# Editing a nanobody against holo-[acyl-carrier-protein] synthase

The target was holo-[acyl-carrier-protein] synthase from a Planctomycetota bacterium.

Target sequence: MDFPRIEQMIERHGDRFVDRVFTAAEKQYAGSHRNSVEKYAGRFAAKEAILKLIGTGWRGRIGWTDIEVVNDPAGRPEVRLSGEVQQIAQRLRIRQISISITHTANFAIASAVALADSNEPERL

Starting nanobody, numbered sequentially along the chain: QVQLQESGGGLVQAGGSLRLSCAASGSIGGNYILTWYRQAPGKQREWVATMTFLGFVLYASSVEGRFTLSRDNAKNTVYLQMNSLKPEDTAVYYCNLLQQSEDYWGQGTQVTVSS

This is the structural model for those sequences.
Amino acid sequence: MDFPRIEQMIERHGDRFVDRVFTAAEKQYAGSHRNSVEKYAGRFAAKEAILKLIGTGWRGRIGWTDIEVVNDPAGRPEVRLSGEVQQIAQRLRIRQISISITHTANFAIASAVALADSNEPERL
Amino acid sequence: QVQLQESGGGLVQAGGSLRLSCAASGSIGGNYILTWYRQAPGKQREWVATMTFLGFVLYASSVEGRFTLSRDNAKNTVYLQMNSLKPEDTAVYYCNLLQQSEDYWGQGTQVTVSS
């Protein structure tokens, strides 16, 4: 995900844009760091990776706040799902999602990997 | 250089619909963000909707459920479908393409919603 473009949206629009994408907890986490825009960009990239992983369409209202990135005590990012996104993950039999977030000077990159049950016949 | 041209504005009664187009030409890269803004007389420019390069969309709370973004990649054109229009949607609508920290703006298209 192209971080400098999202970074500029966050800087220009503040809470009007941020509240559409990020949970209150994500705002509090990013706002507590000197590099807050970098933290936002990483979380945005992670949400895009999750949306791509579960195959959500690119139109309409996507549950951006239904994907919450949190850090464990070791600083490792973890994902919590809710709402429509959680329901889709359950239908896909996903048991665990792992994410990785890397930053450069110009962008944040995120990847997502899911562990799912595969022993049952899939229905079309 | 990138050139943007908006079209599709006009006069419509409340409850009506319009579709705006933003046609892009020139040196368009692979990591752009395309955003619709609007500016009513005497007010600051307001964010309306954004499409990421991957095609994910975001809407301001004031327009969510009524406005829909779509894209035709073959024509390098992004559309803003505006339904259930209200008088407070009256504004000049601008498209913006943000690419490698550079802003490109169209000239704007007037949308007027009568009650």

All structures and binding effects here were computed, with designs judged by a model's interface score and nothing measured.

## Step 1: N31I/F56I

Isoleucine replaced both N31 in the binder's CDR1 and F56 in CDR2. The starting design had no reliable pose, so neither residue had known partners. The variant was inferior by the score. Its placement was just as uncertain, leaving no contacts to explain the result, and the start remained the running best.

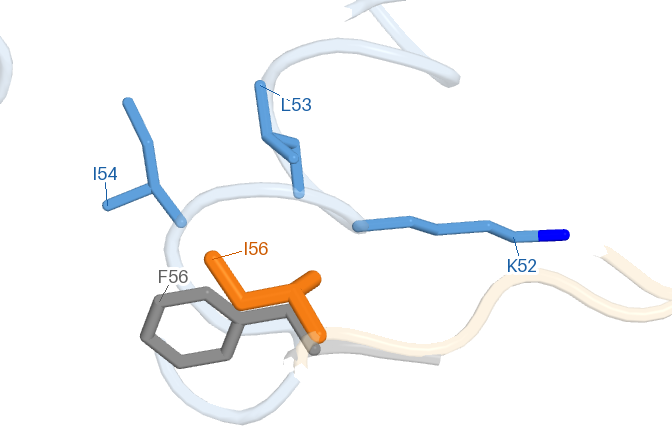
F56I near target K52, L53 and I54, with the old binder laid onto the new pose (old side chain gray, new one orange, target residues blue). Only one of the repeated predictions is pictured each time, with dashes for its possible hydrogen bonds; the text goes by what most predictions agree on, which may be fewer bonds.

## Step 2: L58Y

Binder L58 in CDR2, also without assignable contacts, became a larger, aromatic tyrosine. The calculation disfavored the edit, and it was dropped. The binding mode was still unresolved, so neither the ring nor its hydroxyl could be singled out.

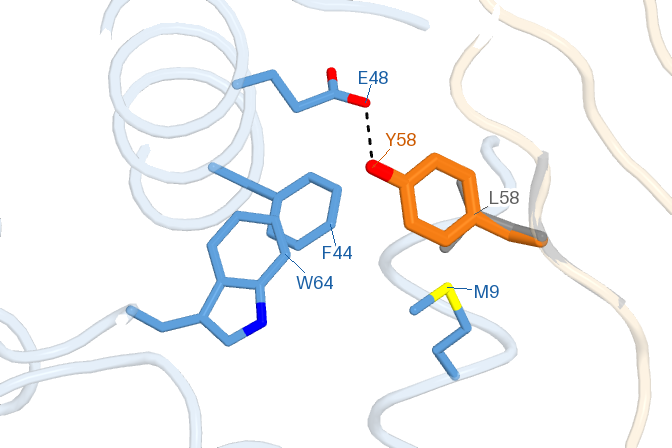
L58Y with target M9, F44, E48 and W64, the old binder overlaid on the new pose.

## Step 3: L58F

The same leucine became phenylalanine, a ring without the hydroxyl. The modelled interaction got weaker, and the start stayed in place. There was again no trustworthy pose, but losses with both aromatics suggested a problem with ring size or shape.

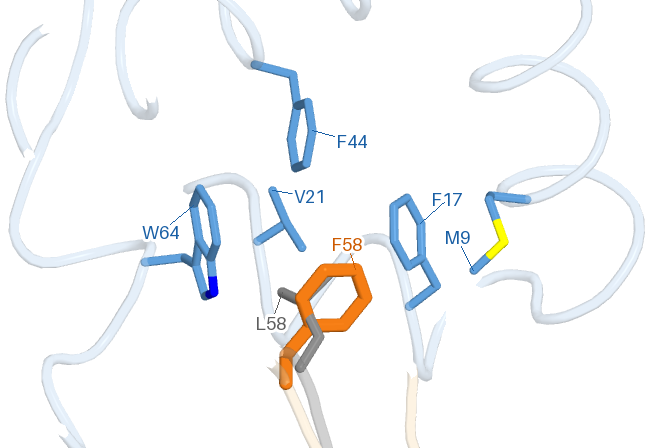
L58F among target M9, F17, V21, F44 and W64.

## Step 4: I33L

Binder I33 in CDR1, whose partners were unknown, was swapped for its isomer leucine. This design was superior by the score and became the running best. A credible pose now emerged, with L33 resting against target R5. Moving the branch away from the backbone may have helped the side chain fit along the arginine's hydrocarbon stem.

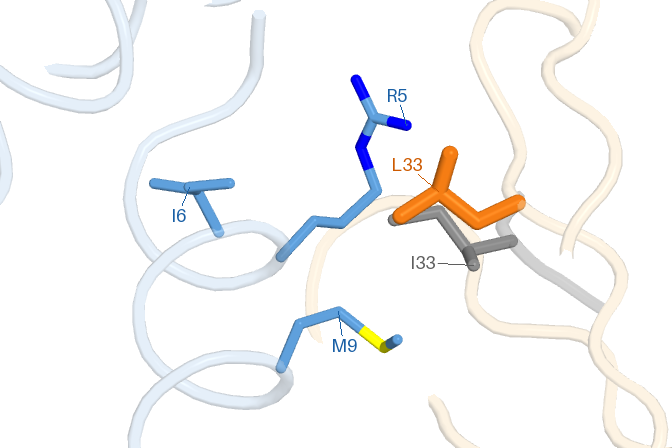
I33L beside target R5, I6 and M9.

## Step 5: Y32A/L98D

Binder Y32 in CDR1, which grazed target R5, was cut to alanine. L98 in CDR3, which lay against target R5 and Q8, became aspartate. The calculation strongly disfavored the pair, and both were discarded. The pose became unreliable. Aspartate might look like a natural partner for arginine, but it probably sacrificed useful nonpolar packing. Losing the tyrosine ring could also have contributed.

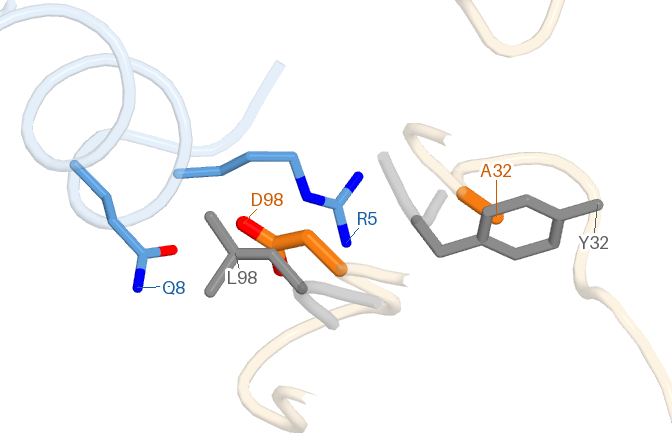
L98D and Y32A with target R5 and Q8.

## Step 6: V57P/L98M

Binder V57 in CDR2, which made a backbone hydrogen bond to target W64, became proline. L98, still against target R5 and Q8, became methionine. The modelled interaction got stronger, and both edits were carried forward.

P57 kept the hydrogen bond and added packing on target I62. M98 held the same partners as leucine, and binder L33 picked up target M9. Proline may have steadied CDR2 while flexible methionine preserved the nonpolar contact, though their contributions were not separated.

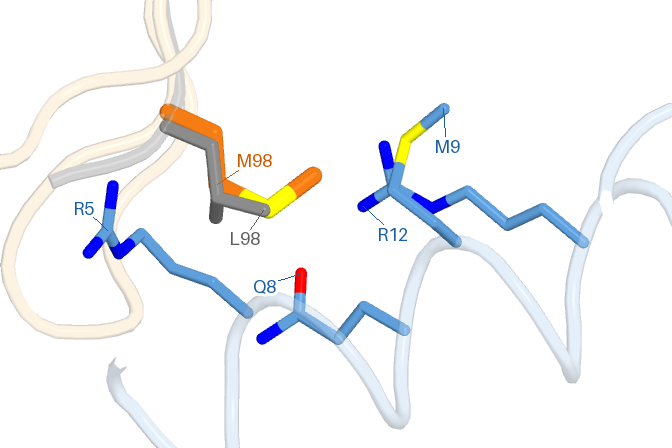
L98M next to target R5, Q8, M9 and R12.

## Step 7: L58I/D103E

Binder L58, now seated against target V21, F44 and W64, became isoleucine. D103 in CDR3, salt-bridged to target R12, was lengthened to glutamate. The result was far superior by the score and took over as the running best.

I58 retained leucine's partners and also reached target F17, while E103 kept the salt bridge. Binder W47 gained contact with target M9 as L33 lost it. Given the earlier aromatic trials, this hydrophobic patch seemed to suit a compact aliphatic side chain. Glutamate's extra reach may have helped too, so neither edit could take sole credit.

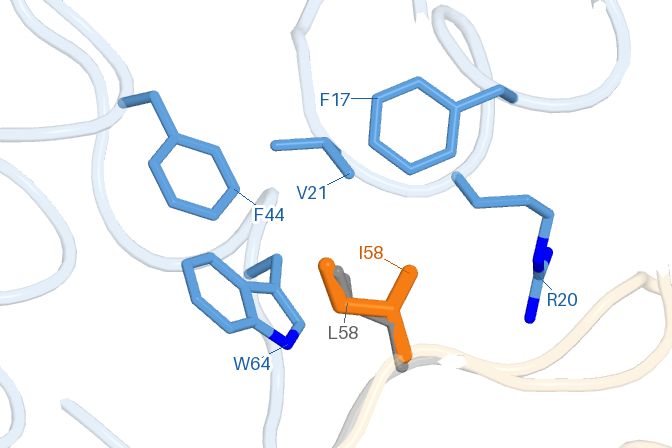
L58I among target F17, R20, V21, F44 and W64.

## Step 8: T35G/Q99Y

Binder T35 in CDR1 only brushed target M9, and Q99 in CDR3 only brushed target R5. They became glycine and tyrosine, respectively. The modelled interaction got much weaker, so neither was kept. No dependable pose remained. Such light contacts hardly explained the loss, although glycine could have loosened the binder's local structure or tyrosine crowded its surroundings.

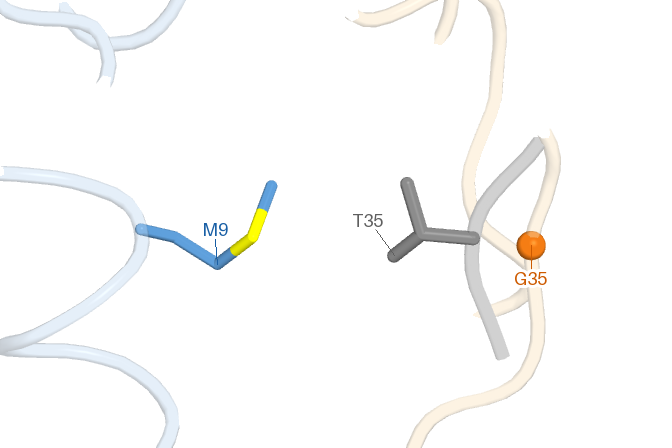
T35G near target M9, with the variant laid onto the earlier design's pose.

## Step 9: Y32F

This edit removed the hydroxyl from binder Y32, at the fringe of target R5. The calculation was essentially indifferent, and the running best kept its tyrosine. F32 touched R5 just as lightly, while binder F56 lost contact with target E48. The hydroxyl apparently contributed little.

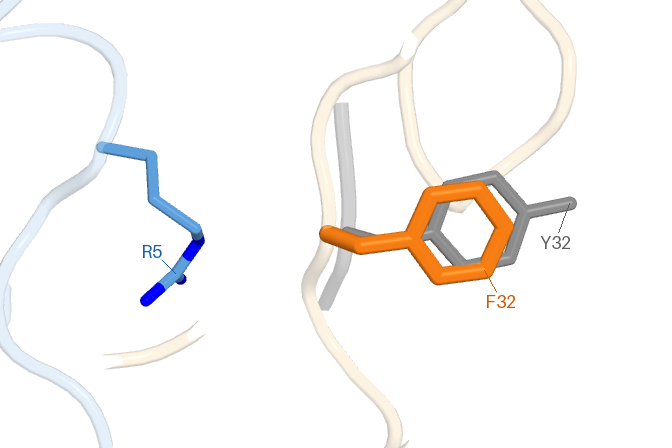
Y32F beside target R5.

## Step 10: L33S/L54G

Two binder leucines were shortened: L33, against target R5, to serine, and L54 in CDR2, against target E48, to glycine. The variant was inferior by the score and was set aside.

S33 only skimmed target M9, and G54 made a backbone hydrogen bond to target E48. Binder T35 gained packing and a hydrogen bond with target H13, and binder Y37 bonded to the backbone of target R12. However, binder W47, I58 and M98 lost target M9, F44 and R5, respectively. The new polar contacts apparently could not make up for the lost packing.

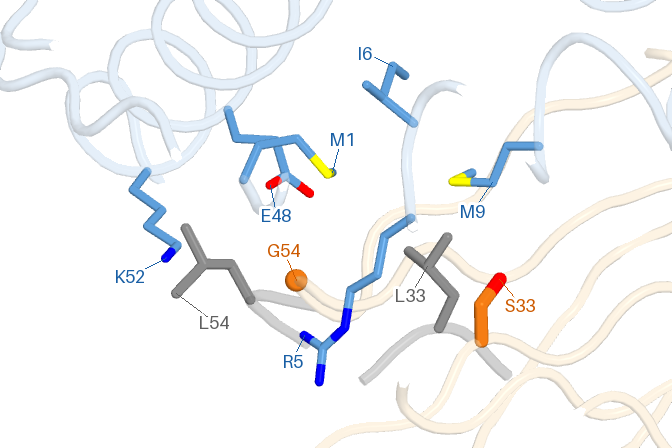
L54G and L33S with target R5, M9, E48 and K52.

## Step 11: N31W/T50Y

Binder N31, which formed a backbone hydrogen bond to target R5, became tryptophan. T50 in CDR2, in slight contact with target M9, became tyrosine. The calculation heavily disfavored this combination, and it was not retained. The binder could no longer be placed with confidence. Either large ring may have been too much for a position that had held a small polar residue.

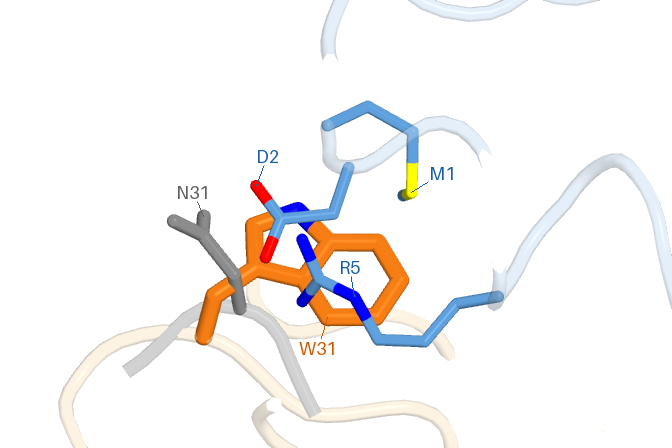
N31W near target M1, D2 and R5, with the variant overlaid on the earlier pose.

## Step 12: N31E/Q100L

Here binder N31, with its backbone bond to target R5, became glutamate. Q100 in CDR3, which lightly touched target D2 and R5, became leucine. The pair was far inferior by the score and was dropped. Without a convincing pose, the cause stayed unclear. An acid near target R5 might also have been repelled by target D2, and leucine removed a polar group beside those charges.

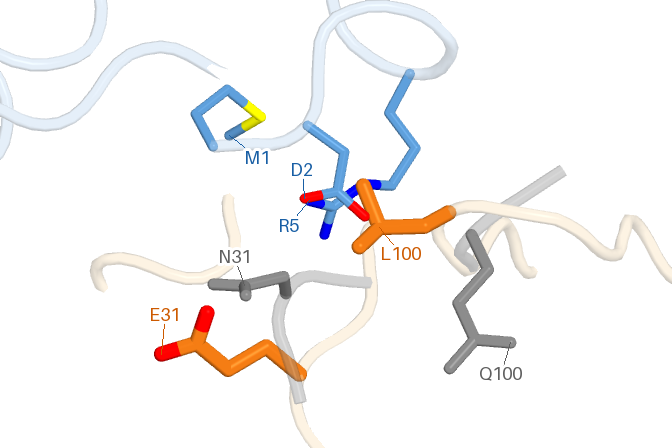
Q100L and N31E near target M1, D2 and R5, with the variant overlaid on the earlier pose.

## Step 13: T52K

Binder T52 in CDR2 nestled against target F44 and W64 and hydrogen-bonded to target E48. With lysine in its place, the modelled interaction got much weaker, and threonine stayed.

The lysine did form a salt bridge with target E48 and packed on it and F44, but it lost W64. Binder L54 and F56 came off target E48, and M98 came off target R5, although T50 gained packing on target M9. The site probably depended on threonine's precise fit, which charge pairing could not replace.

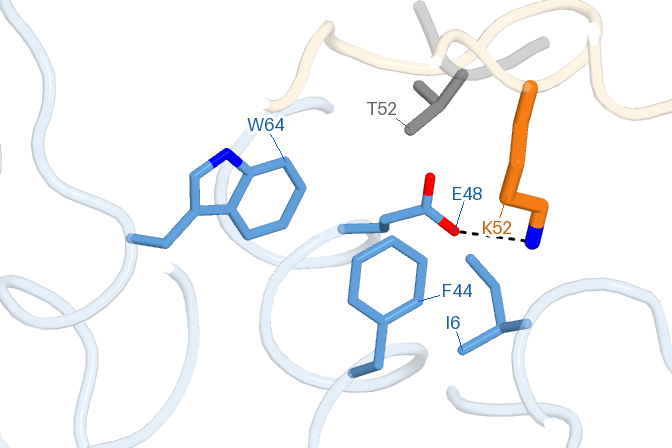
T52K with target I6, F44, E48 and W64.

## Step 14: F56P

Binder F56, whose ring lay among target E48, L51, K52, I62 and W64, became proline. The edit was strongly disfavored by the calculation and was discarded. No reliable pose survived. Proline probably could not fill the space left by the aromatic ring, and beside binder P57 it may also have distorted CDR2.

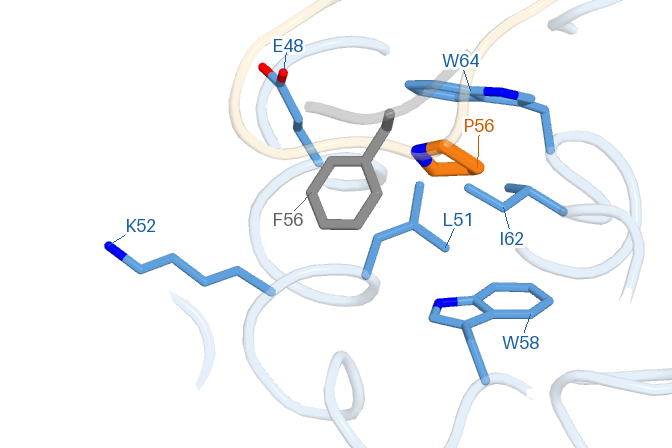
F56P among target E48, L51, K52, I62 and W64, with the variant overlaid on the earlier pose.

## Step 15: T35F/Q99L

Binder T35 and Q99, in glancing contact with target M9 and R5 respectively, became phenylalanine and leucine. By the score this was far inferior, leaving the running best unchanged.

F35 packed on target M9 and H13, while L99 still only grazed target R5. Binder L33 shifted from target R5 to M9, and binder F53 reached target M1. Binder W47 lost target M9, and F56 lost target E48. The new ring may have displaced better contacts, though Q99L could have shared the blame.

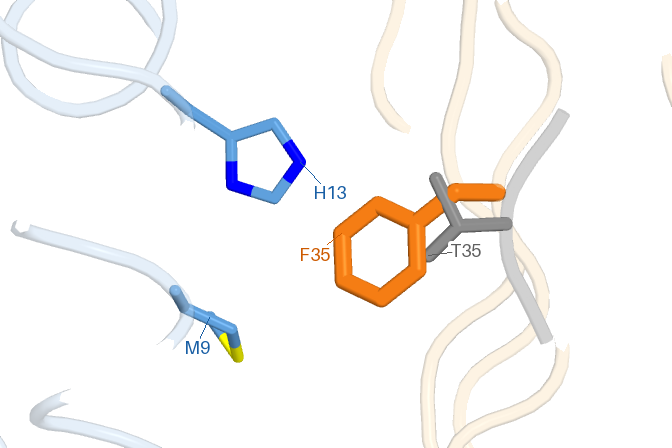
T35F against target M9 and H13.

## Step 16: T52N

Binder T52, with its hydrogen bond to target E48 and packing on F44 and W64, was changed to asparagine. The modelled interaction weakened sharply, and the edit was dropped. The pose was now in doubt. Asparagine can donate hydrogen bonds but lacks threonine's methyl group and branched shape, so, as with lysine, polarity alone seemed insufficient.

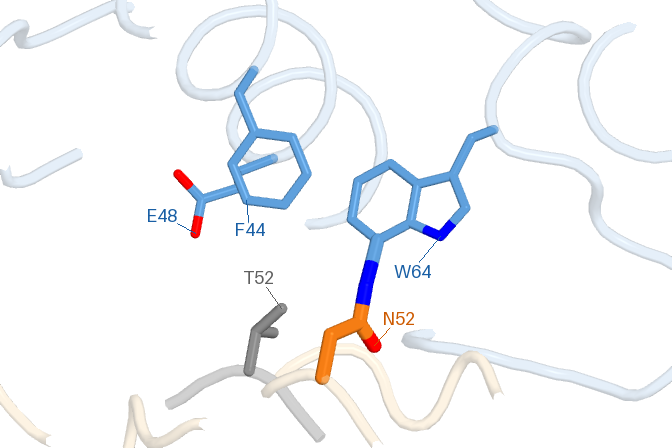
T52N with target F44, E48 and W64.

## Step 17: L33R/L54I

Binder L33, lying along target R5, became arginine, and L54, lying against target E48, became isoleucine. The calculation came out heavily against the pair, so both leucines stayed. The variant had no well-defined placement. Repulsion between the new arginine and target R5 was a plausible cause, but altered branching at binder position 54 could also have mattered.

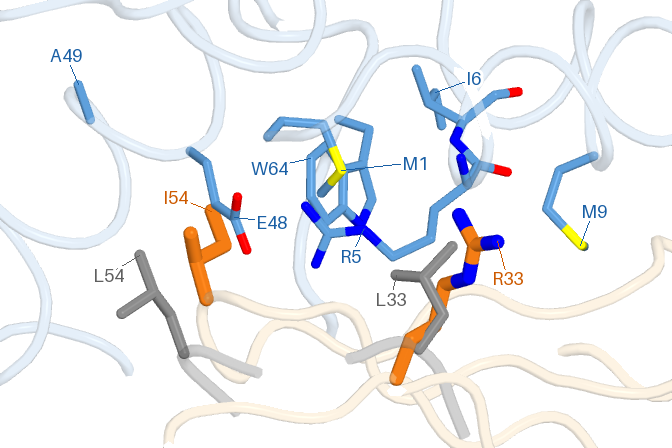
L54I and L33R near target R5, M9, E48 and W64, with the variant overlaid on the earlier pose.

## Step 18: N31R

Binder N31, linked to target R5 by a backbone hydrogen bond, was changed alone to arginine. This was inferior by the score and was not carried forward. R31 packed on target F3, but the bond to R5 disappeared, as did the contact between binder F56 and target E48. A longer side chain may have disturbed the local backbone geometry, which would fit the other losses involving this position.

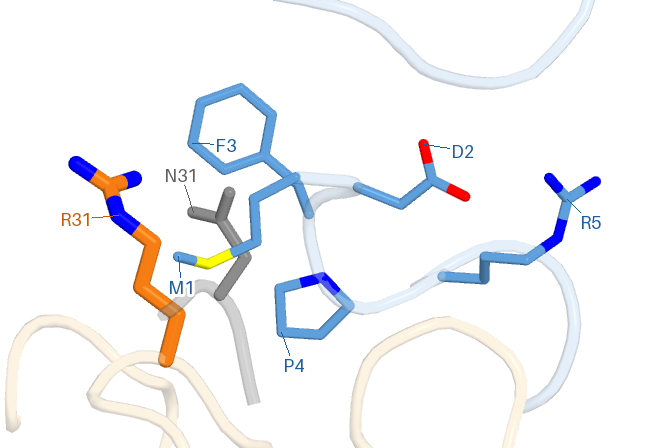
R31 from the N31R edit near target D2, F3, P4 and R5.

## Step 19: T35M

Binder T35, at the edge of target M9, became methionine. The modelled interaction got weaker, and threonine was retained. M35 found no consistent target partner, and binder F56 again slipped off target E48. Alongside the glycine and phenylalanine variants, this suggested that threonine helped maintain the shape of the binding face.

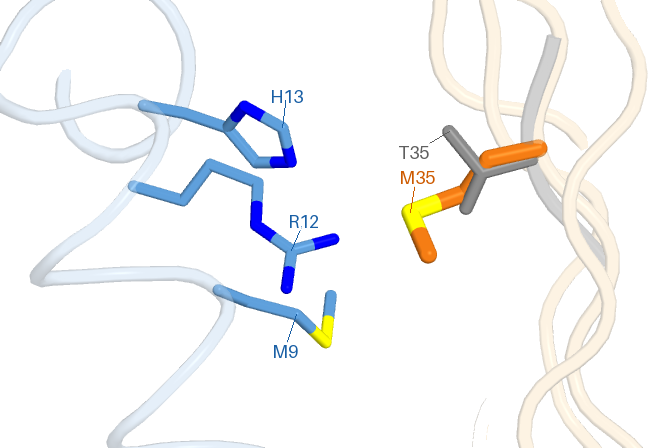
T35M with target M9, R12 and H13.

## The overall best design

The step 7 design, carrying I33L/V57P/L58I/L98M/D103E, finished as the overall best. It was far superior to the start by the score, and its interface was predicted with moderate confidence.

Final nanobody: QVQLQESGGGLVQAGGSLRLSCAASGSIGGNYLLTWYRQAPGKQREWVATMTFLGFPIYASSVEGRFTLSRDNAKNTVYLQMNSLKPEDTAVYYCNLMQQSEEYWGQGTQVTVSS

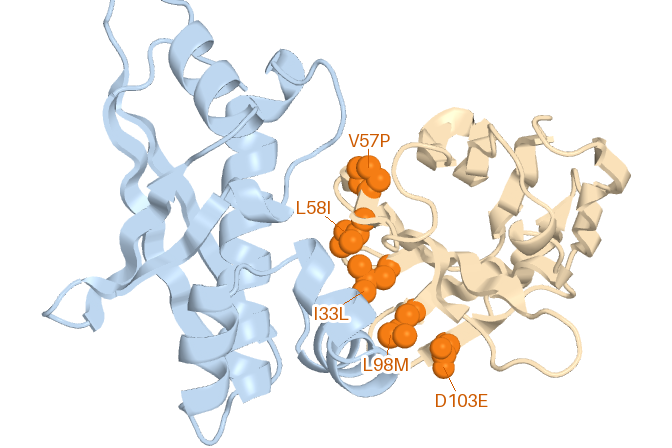
The final complex, with the target pale blue, the binder pale orange and side chains that differ from the start as orange spheres.

## What this target wants from a binder

The predictions favored a closely fitted CDR2 against the target's hydrophobic helical surface. That meant an aromatic binder F56 among target L51, K52, I62 and W64, and a compact aliphatic I58 against target F17, V21, F44 and W64. Between them, binder P57 combined packing on target I62 with a backbone bond to W64. Binder T52 offered both a small nonpolar surface and a hydrogen bond to target E48, on which binder L54 also rested.

Around target R5, the calculation favored nonpolar packing from binder L33 and M98, along with the backbone bond from N31. An acid, binder E103, paired with target R12.

The modelled interface also drew on binder residues that were never edited. Framework Y37 hydrogen-bonded to target H13, and W47 spread over target M9, H13, R16, F17 and R20. Binder Y59 and S61 met target R20, while binder E64 formed salt bridges with target R20 and R61.

The predictions argued against aromatics at binder position 58, proline at 56, lysine or asparagine at 52, arginine at 31 and methionine at 35. Paired edits gave less certain warnings against charges at 33 or 98 and against shrinking the leucines at 33 and 54. Overall, they favored modest changes in shape that preserved existing packing over new contacts gained at its expense.